What a minibinder needs to fit a bacterial PadR-type regulator

An exposed tyrosine sits in the middle of this site, on a helix that begins beside a glycine-containing loop, with a tryptophan and a run of basic residues on the neighbouring strands. The target is a bacterial protein containing a transcription regulator PadR N-terminal domain, and the binder is a three-helix miniprotein of 64 residues. All structures and binding effects here are computed, and nothing has been measured.

Target sequence: MKLERELLKGVAPVVVLEILSRGAMYGYELSGAIARRSGDILTLGRGTLYPLLYNLEAKGLIKGEWQDADSGRKRRYYAITGKGEEKLAAQKQQLQQLQQAVNLVFGGAQPNLAWT

Starting binder: MRRLSRAEIAREMRRLARELRERGGPNPVEALGEAFEAILEQYPENDHADIEQVYYEEMEVLSQ

Backbone model:
């Protein structure tokens, strides 16, 4: 089952930052890494992923570098920056707050402090 | 085996992006991204690294 395109695009930036916070990797590896970690729920095509990577780098949240890959060809290798780590932390907190708020609207219970 | 030169990749990528925009499609950034994916699919004999490098070059031009 795949998410609606607008929902996917809304979470894609924080998901990319999270994956890169766990380790730098080539841009061509990111789509697969995101799919694997999300149980194939988050599937970003290259037509969506690559413009996103360009934008994140333009904002200084990630840094790309051309590195020699197999066969001597250069591929773009990405690492999260310190600014990216700060943005990731803030965005993760906002997503958690959103999840809690939506759960309350659906009639969900507030956190049960009795078992903590 | 049929492979495009880098110049041919760049021209085809720009052509596809323009075609997508002319059909009332996505903004220029999204159109270039979709053209990039289409080139990867249509030209499997071309090195993906070359197509990726052309994409970044075209994005740099677009962002100016």
């Amino acid at each position: 089952m795949k998410l609606e395109r607008e929902l996917l695009k809304g979470v894609a930036p924080v998901v990319v930052l999270e994956i890169l916070s766990r380790g730098a990797m080539y841009g061509y590896e990111l789509s697969g890494a995101i799919a694997r970690r999300s149980g194939d729920i988050l599937t970003l095509g290259r037509g969506t992923l690559y413009p996103l990577l360009y934008n994140l780098e333009a904002k200084g949240l990630i840094k790309g570098e051309w590195q020699d890959a197999d066969s001597g060809r250069k591929r773009r290798y990405y690492a999260i920056t310190g600014k990216g780590e700060e943005k990731l932390a803030a965005q993760k907190q906002q997503l958690q707050q959103l999840q809690q708020a939506v759960n309350l609207v659906f009639g969900g219970a507030q956190p049960n402090l009795a078992w903590t | 085996m049929r492979r495009l030169s880098r110049a041919e990749i760049a021209r085809e990528m720009r052509r596809l992006a323009r075609e997508l925009r002319e059909r009332g499609g996505p903004n220029p950034v999204e159109a270039l991204g979709e053209a990039f994916e289409a080139i990867l699919e249509q030209y499997p004999e071309n090195d993906h690294a070359d197509i990726e490098q052309v994409y970044y070059e075209e994005m740099e031009v677009l962002s100016q």

The central tyrosine is target Y50. From binder helix 2, F36 lies against it and target R46, while E37 hydrogen-bonds to the backbone of target G47. From binder helix 3, E52 bridges target Y50 and R75, and Y56 sits among target Y50, Y54 and W66. Edits are always in the binder, and each mutant is compared with the reference, meaning the best design so far.

1. L40P/M59R ranks lower than the starting design. Binder P40 still touches target R46, and R59 keeps the methionine's contact with target Y54. The arginine forms a salt bridge with target E57 but also approaches the like charge of target R76. That repulsion could be the cost, as could a proline inside helix 2.

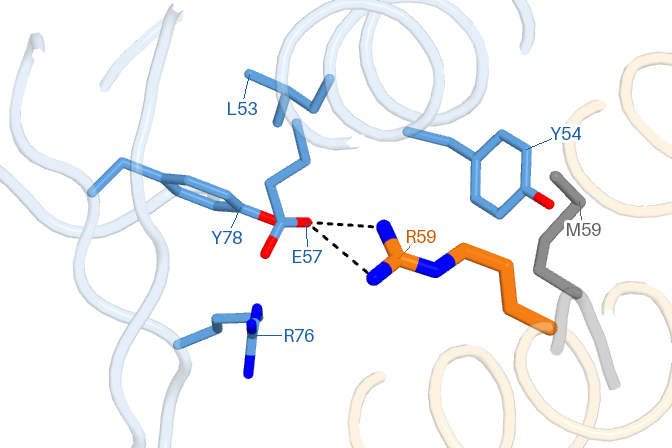
M59R near target Y54, E57 and R76, with the old side chain gray, the new one orange and target residues blue. The close-ups each come from a single predicted structure, whose polar contacts are dashed; the text goes by what most predictions agree on, which may be fewer bonds.

2. F36D/E37N is predicted to be strongly deleterious, and no reliable binding pose emerges. In the reference, the phenylalanine covers target R46 and Y50, and the glutamate meets target G45 and G47. Aspartate is a poor substitute for a nonpolar ring, and asparagine may be too short to reach the target backbone, so either edit could be responsible.

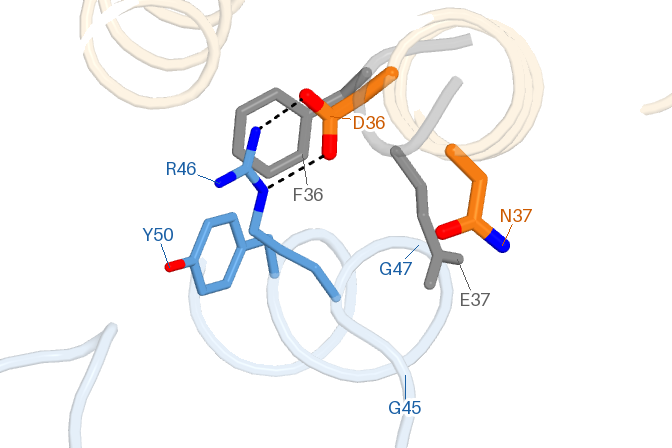
F36D/E37N with target G45, R46, G47 and Y50.

3. G33Q/F36W comes out far behind in the prediction. The mutant cannot be placed with confidence, leaving only the old contacts as a guide. Binder G33 just grazes target G47 and P51, and F36 already rests on target R46 and Y50. Both edits add bulk, plausibly where there is little room for it.

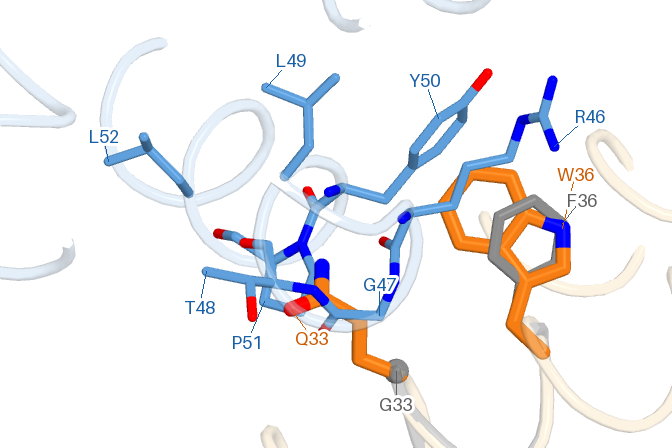
G33Q/F36W laid onto the reference pose, by target R46, G47, Y50 and P51.

4. With E37L/H48Q, the modelled interaction gets much weaker, and its geometry is uncertain. A leucine side chain cannot accept the hydrogen bond that E37 takes from the backbone of target G47. Binder H48 only brushes target R75 in the reference, which makes the glutamate the likelier loss, though the pair does not separate them.

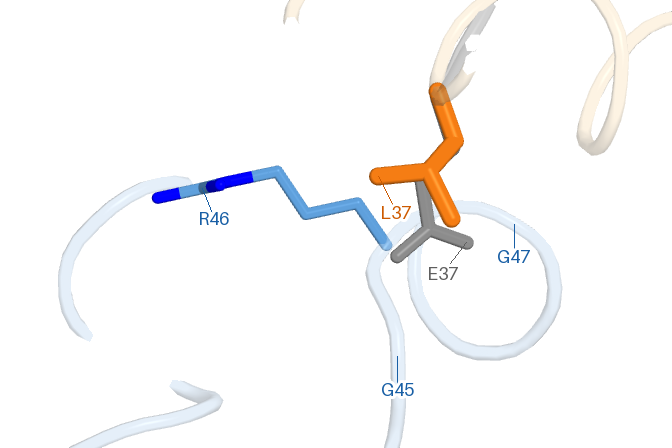
E37L superimposed on the reference pose, beside target G45, R46 and G47.

5. Q53M/Y56W is predicted to be beneficial. Binder M53 stays on target W66 but gives up the hydrogen bond to the backbone of target K74. Binder W56 keeps the tyrosine's packing against target Y50, Y54, W66 and R76, without its hydrogen bond to target Y78. More nonpolar surface on this aromatic patch appears to outweigh those losses. Both edits are carried into the new reference.

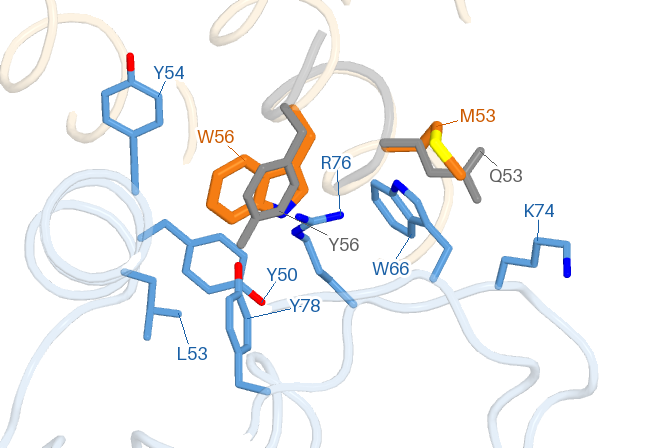
Q53M/Y56W among target Y50, Y54, W66, K74 and Y78.

6. A49Q/E52W ranks far lower, and the binder shifts on the target. Position 49 leaves target R73 and R75 for target Y28. The new tryptophan packs broadly, including against target Y50, W66 and Y78, but the glutamate's salt bridge to target R75 and its hydrogen bonds are gone. Extra packing seems a poor trade for those polar links.

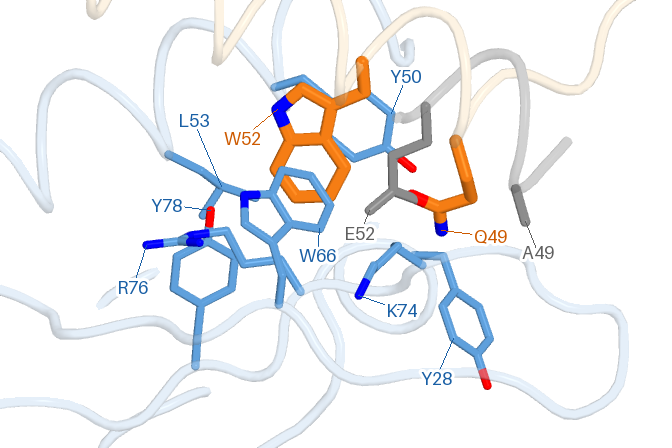
A49Q/E52W with target Y28, Y50, W66 and Y78.

7. E34R/Y55F is predicted to be damaging. In the reference, binder E34 forms a salt bridge with target R5, whereas the arginine merely skims target G47. Binder F55 lies on target Y50 just as the tyrosine does. The charge reversal is the more obvious suspect, although the missing hydroxyl may contribute.

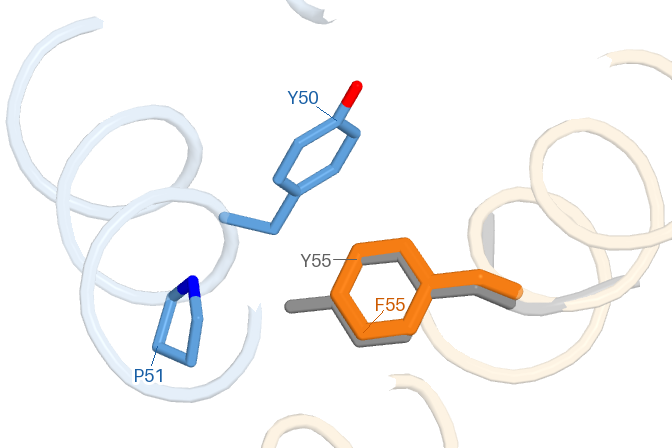
Y55F next to target Y50 and P51.

8. G33Q/E34A falls far behind in the prediction, with no dependable pose. Alanine removes the acid that pairs with target R5, and glutamine adds a side chain where helix 2 passes target G47 and P51. Both mutants carrying G33Q fare badly, which suggests that glycine permits a close approach, though neither tests it alone.

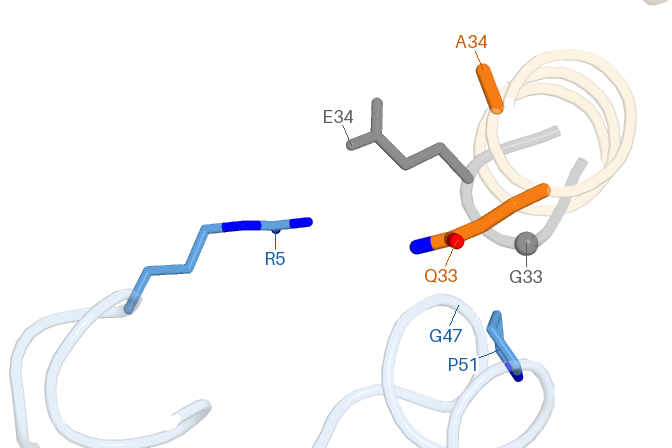
G33Q/E34A near target R5, G47 and P51.

9. H48W/W56L makes the modelled interaction much weaker. In the current reference, binder H48 hydrogen-bonds to target R46 and R75; tryptophan instead leans on target Y28, R46 and Y50. Leucine at 56 retains target W66 and R76 but no longer reaches target Y50 or Y54. Binder E52 also loses its salt bridge to target R75, so both polar and aromatic losses may count.

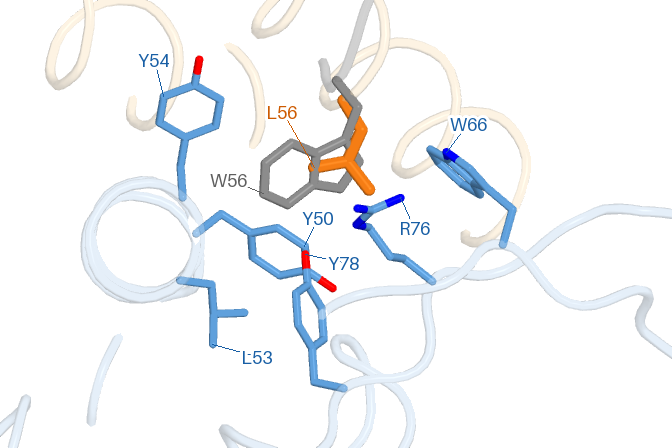
W56L among target Y50, Y54, W66 and R76.

10. R6Y/A49E is predicted to be neutral, and the reference stays. Position 6, on helix 1, makes no lasting target contact with either side chain. Binder E49 remains against target R73 and forms a salt bridge with target R75, while binder E52 loses its own bridge to that arginine. One acid seems simply to replace the other.

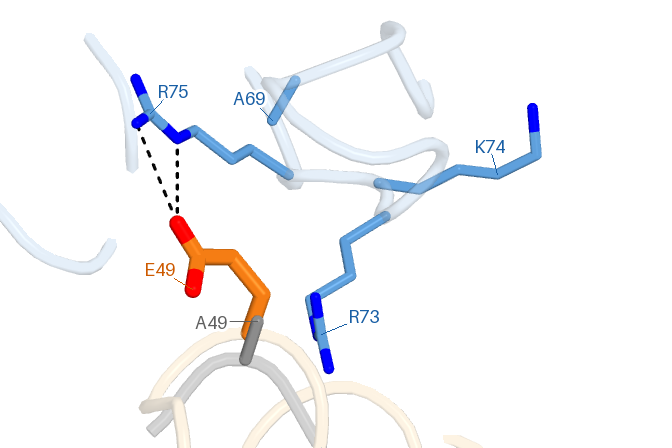
A49E beside target R73, K74 and R75.

11. L40M/M59R comes out behind in the prediction. Both positions keep their partners, target R46 for 40 and target Y54 for 59, so the contacts explain little. M59R now accompanies a decline even without proline at 40, hinting that a positive charge is unwelcome on this largely basic surface.

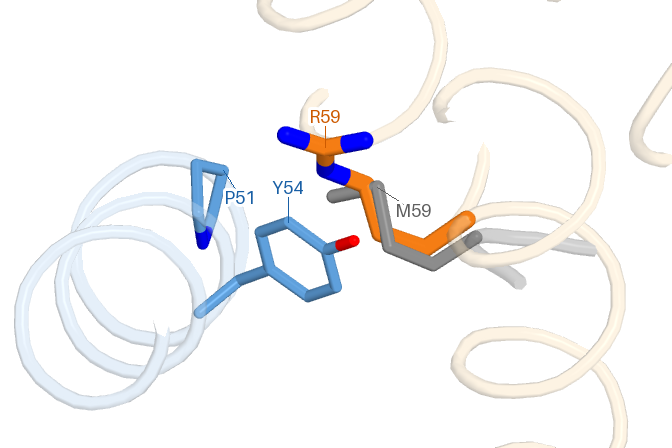
M59R with target P51 and Y54.

12. H48E/A49Y ranks higher. Binder E48 replaces the histidine's hydrogen bonds with salt bridges to target R46 and R75. Binder Y49 keeps the alanine's contacts with target R73 and R75, and adds packing on target K74 and a hydrogen bond to its backbone. Binder E52 also gains a salt bridge to target R46, which binder L40 no longer touches. Matching charges and fuller coverage of the strand may both help, and both edits join the reference.

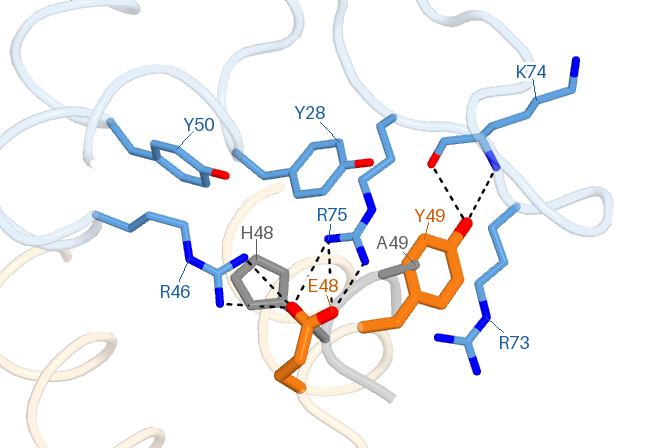
H48E/A49Y with target R46, R73, K74 and R75.

13. Y49G/M59A is predicted to be deleterious. Glycine hardly reaches target K74 and R75, giving up the tyrosine's packing and backbone hydrogen bond, while binder A59 still contacts target Y54. The lost ring is the likelier cause, and a flexible glycine may also loosen the start of helix 3.

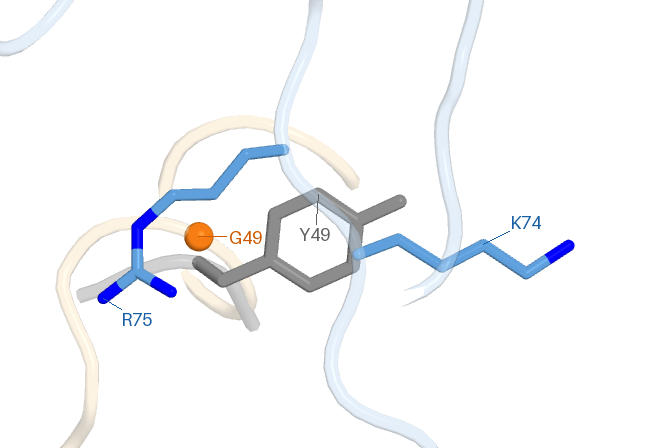
Y49G by target K74 and R75, with the old binder laid onto the new pose.

14. E34A/F36L is predicted to be tolerated, ranking about level, and is not kept. Alanine loses the salt bridge to target R5, while leucine takes over the phenylalanine's packing on target R46 and Y50. This suggests that the bridge is dispensable and that position 36 can manage with an aliphatic side chain. It also points further toward G33Q as the trouble in mutant 8.

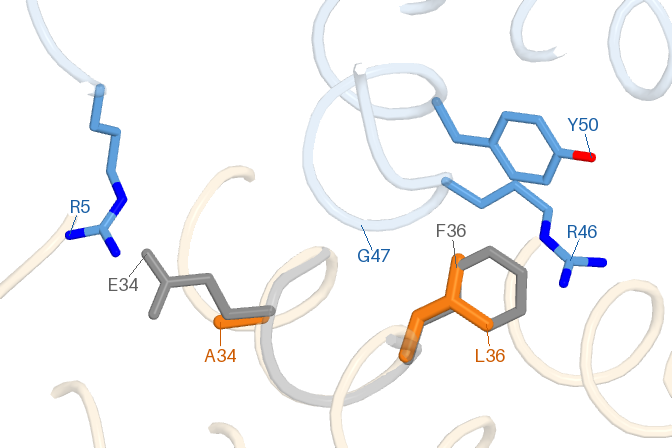
E34A/F36L near target R5, R46 and Y50.

15. For R6D/Y55F, the modelled interaction gets weaker. Position 6 has no stable target contact before or after, and binder F55 stays on target Y50 while adding target P51. Elsewhere, binder E30 loses its salt bridge to target K9, and binder E37 loses contacts with target G45 and R46. Nothing at the edited positions clearly accounts for the decline.

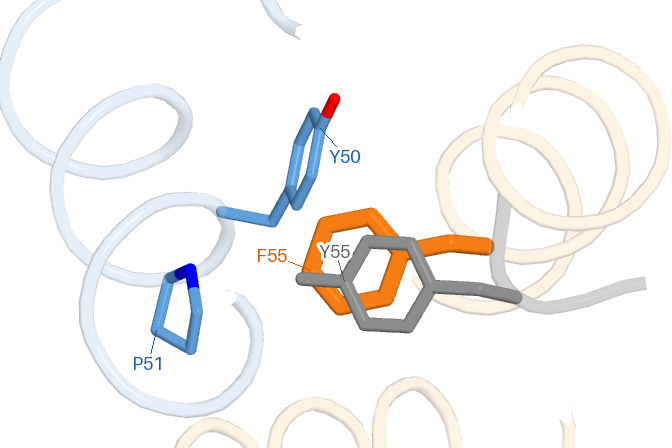
Y55F alongside target Y50 and P51.

16. L20A/Y49G ranks lower. Position 20, on helix 1, has no regular target partner, so any effect there probably acts through the binder's fold. Glycine at 49 again leaves only a glancing contact with target K74 and R75, and the salt bridges from binder E48 to target R75 and from binder E52 to target R46 disappear. The repeat strengthens the case for tyrosine.

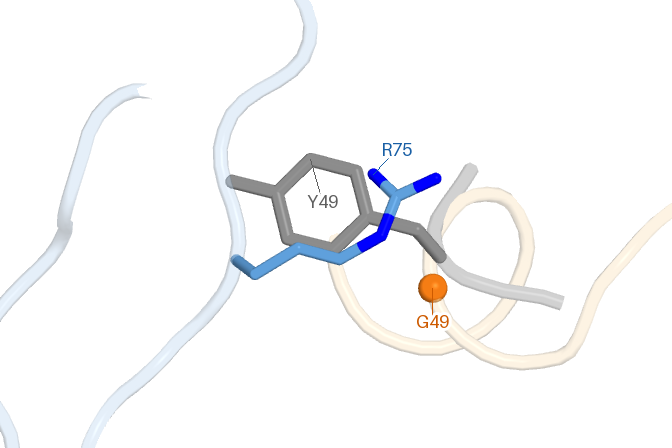
Y49G near target R75, with the old binder superimposed on the new pose.

17. Y55F/M59A comes out about even in the prediction, so the reference is unchanged. Binder F55 keeps target Y50 and adds target P51, and A59 still meets target Y54. Neither the hydroxyl nor the long methionine looks essential, which shifts suspicion toward their companion edits in mutants 7, 13 and 15.

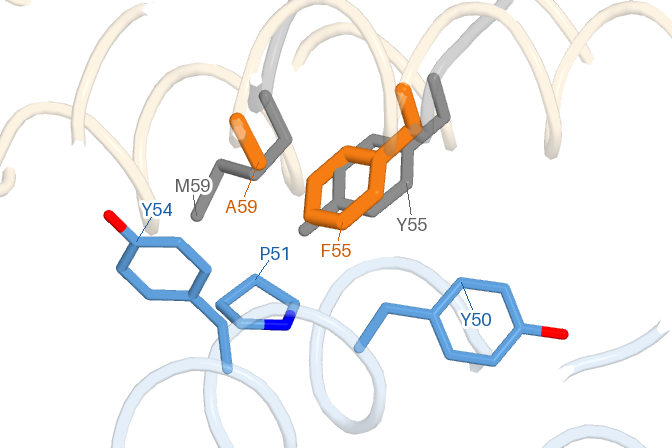
Y55F/M59A with target Y50, P51 and Y54.

18. E30P/D47E is predicted to be severely damaging. Proline removes the salt bridge to target K9, and the longer acid in the binder's loop scarcely meets target R73, the aspartate's salt-bridge partner. Binder Y49 also lets go of target K74. Since mutant 14 loses the K9 bridge at no evident cost, distortion of helix 2 or the loop is a more plausible explanation than that bridge alone.

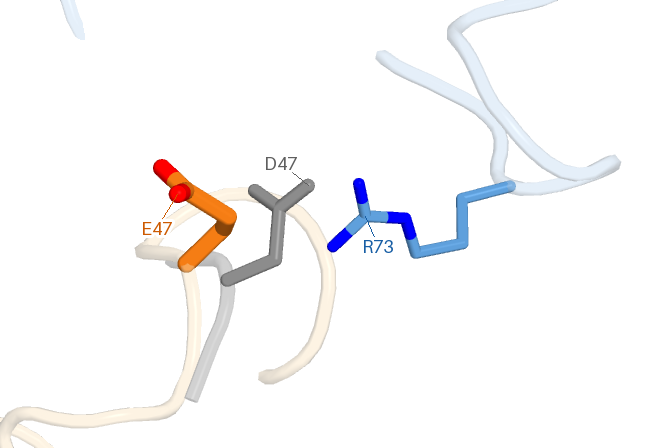
D47E beside target R73, with the old binder laid onto the new pose.

19. Y49H/E52M ranks far lower and yields no trustworthy pose. In the reference, binder E52 pairs with target R46 and R75 and hydrogen-bonds to target Y50, a network methionine cannot reproduce. Histidine may also cover target R73 to R75 less well than tyrosine. Together with mutant 6, this argues for an acid at 52, though both mutants also alter position 49.

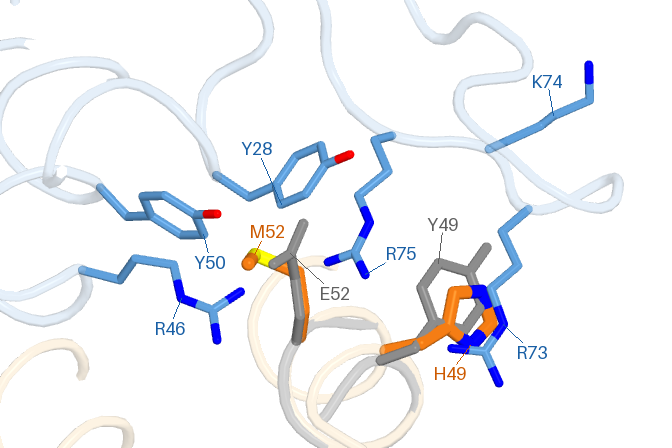
Y49H/E52M laid onto the reference pose, with target R46, Y50, R73, K74 and R75.

The best design overall is mutant 12, which carries H48E/A49Y/Q53M/Y56W. It ranks far higher than the start, and its interface is predicted with confidence.

Final binder: MRRLSRAEIAREMRRLARELRERGGPNPVEALGEAFEAILEQYPENDEYDIEMVYWEEMEVLSQ

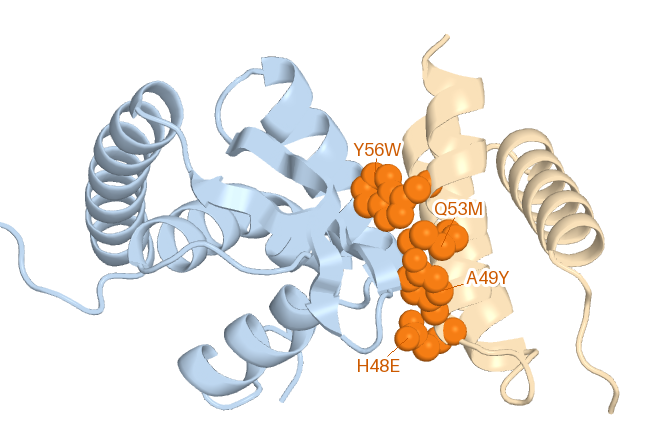
The whole final complex, with the target pale blue, the binder pale orange and the side chains that differ from the start as orange spheres.

The predictions favor a binder whose helix 3 presents acids to the target's arginines and nonpolar bulk to its aromatic patch. Glutamates at binder 48 and 52 share target R46 and R75, with 52 also bonding to target Y50, and aspartate at 47 pairs with target R73. Tyrosine at 49 covers the strand from target R73 to R75. Methionine at 53 and tryptophan at 56 rest on target W66, the tryptophan also reaching target Y50. The gains come from paired edits, so each residue's share remains uncertain.

On helix 2, the favored pattern is glycine at 33, a hydrophobic side chain such as phenylalanine or leucine at 36, and glutamate at 37 to bond with the backbone of target R46 and G47. There is some latitude for alanine at binder 34 and 59 and for phenylalanine at 55. The predictions argue against added bulk at 33, a nonpolar replacement for the acid at 37 or 52, glycine at 49, leucine at 56, arginine at 34 or 59, and proline in helix 2.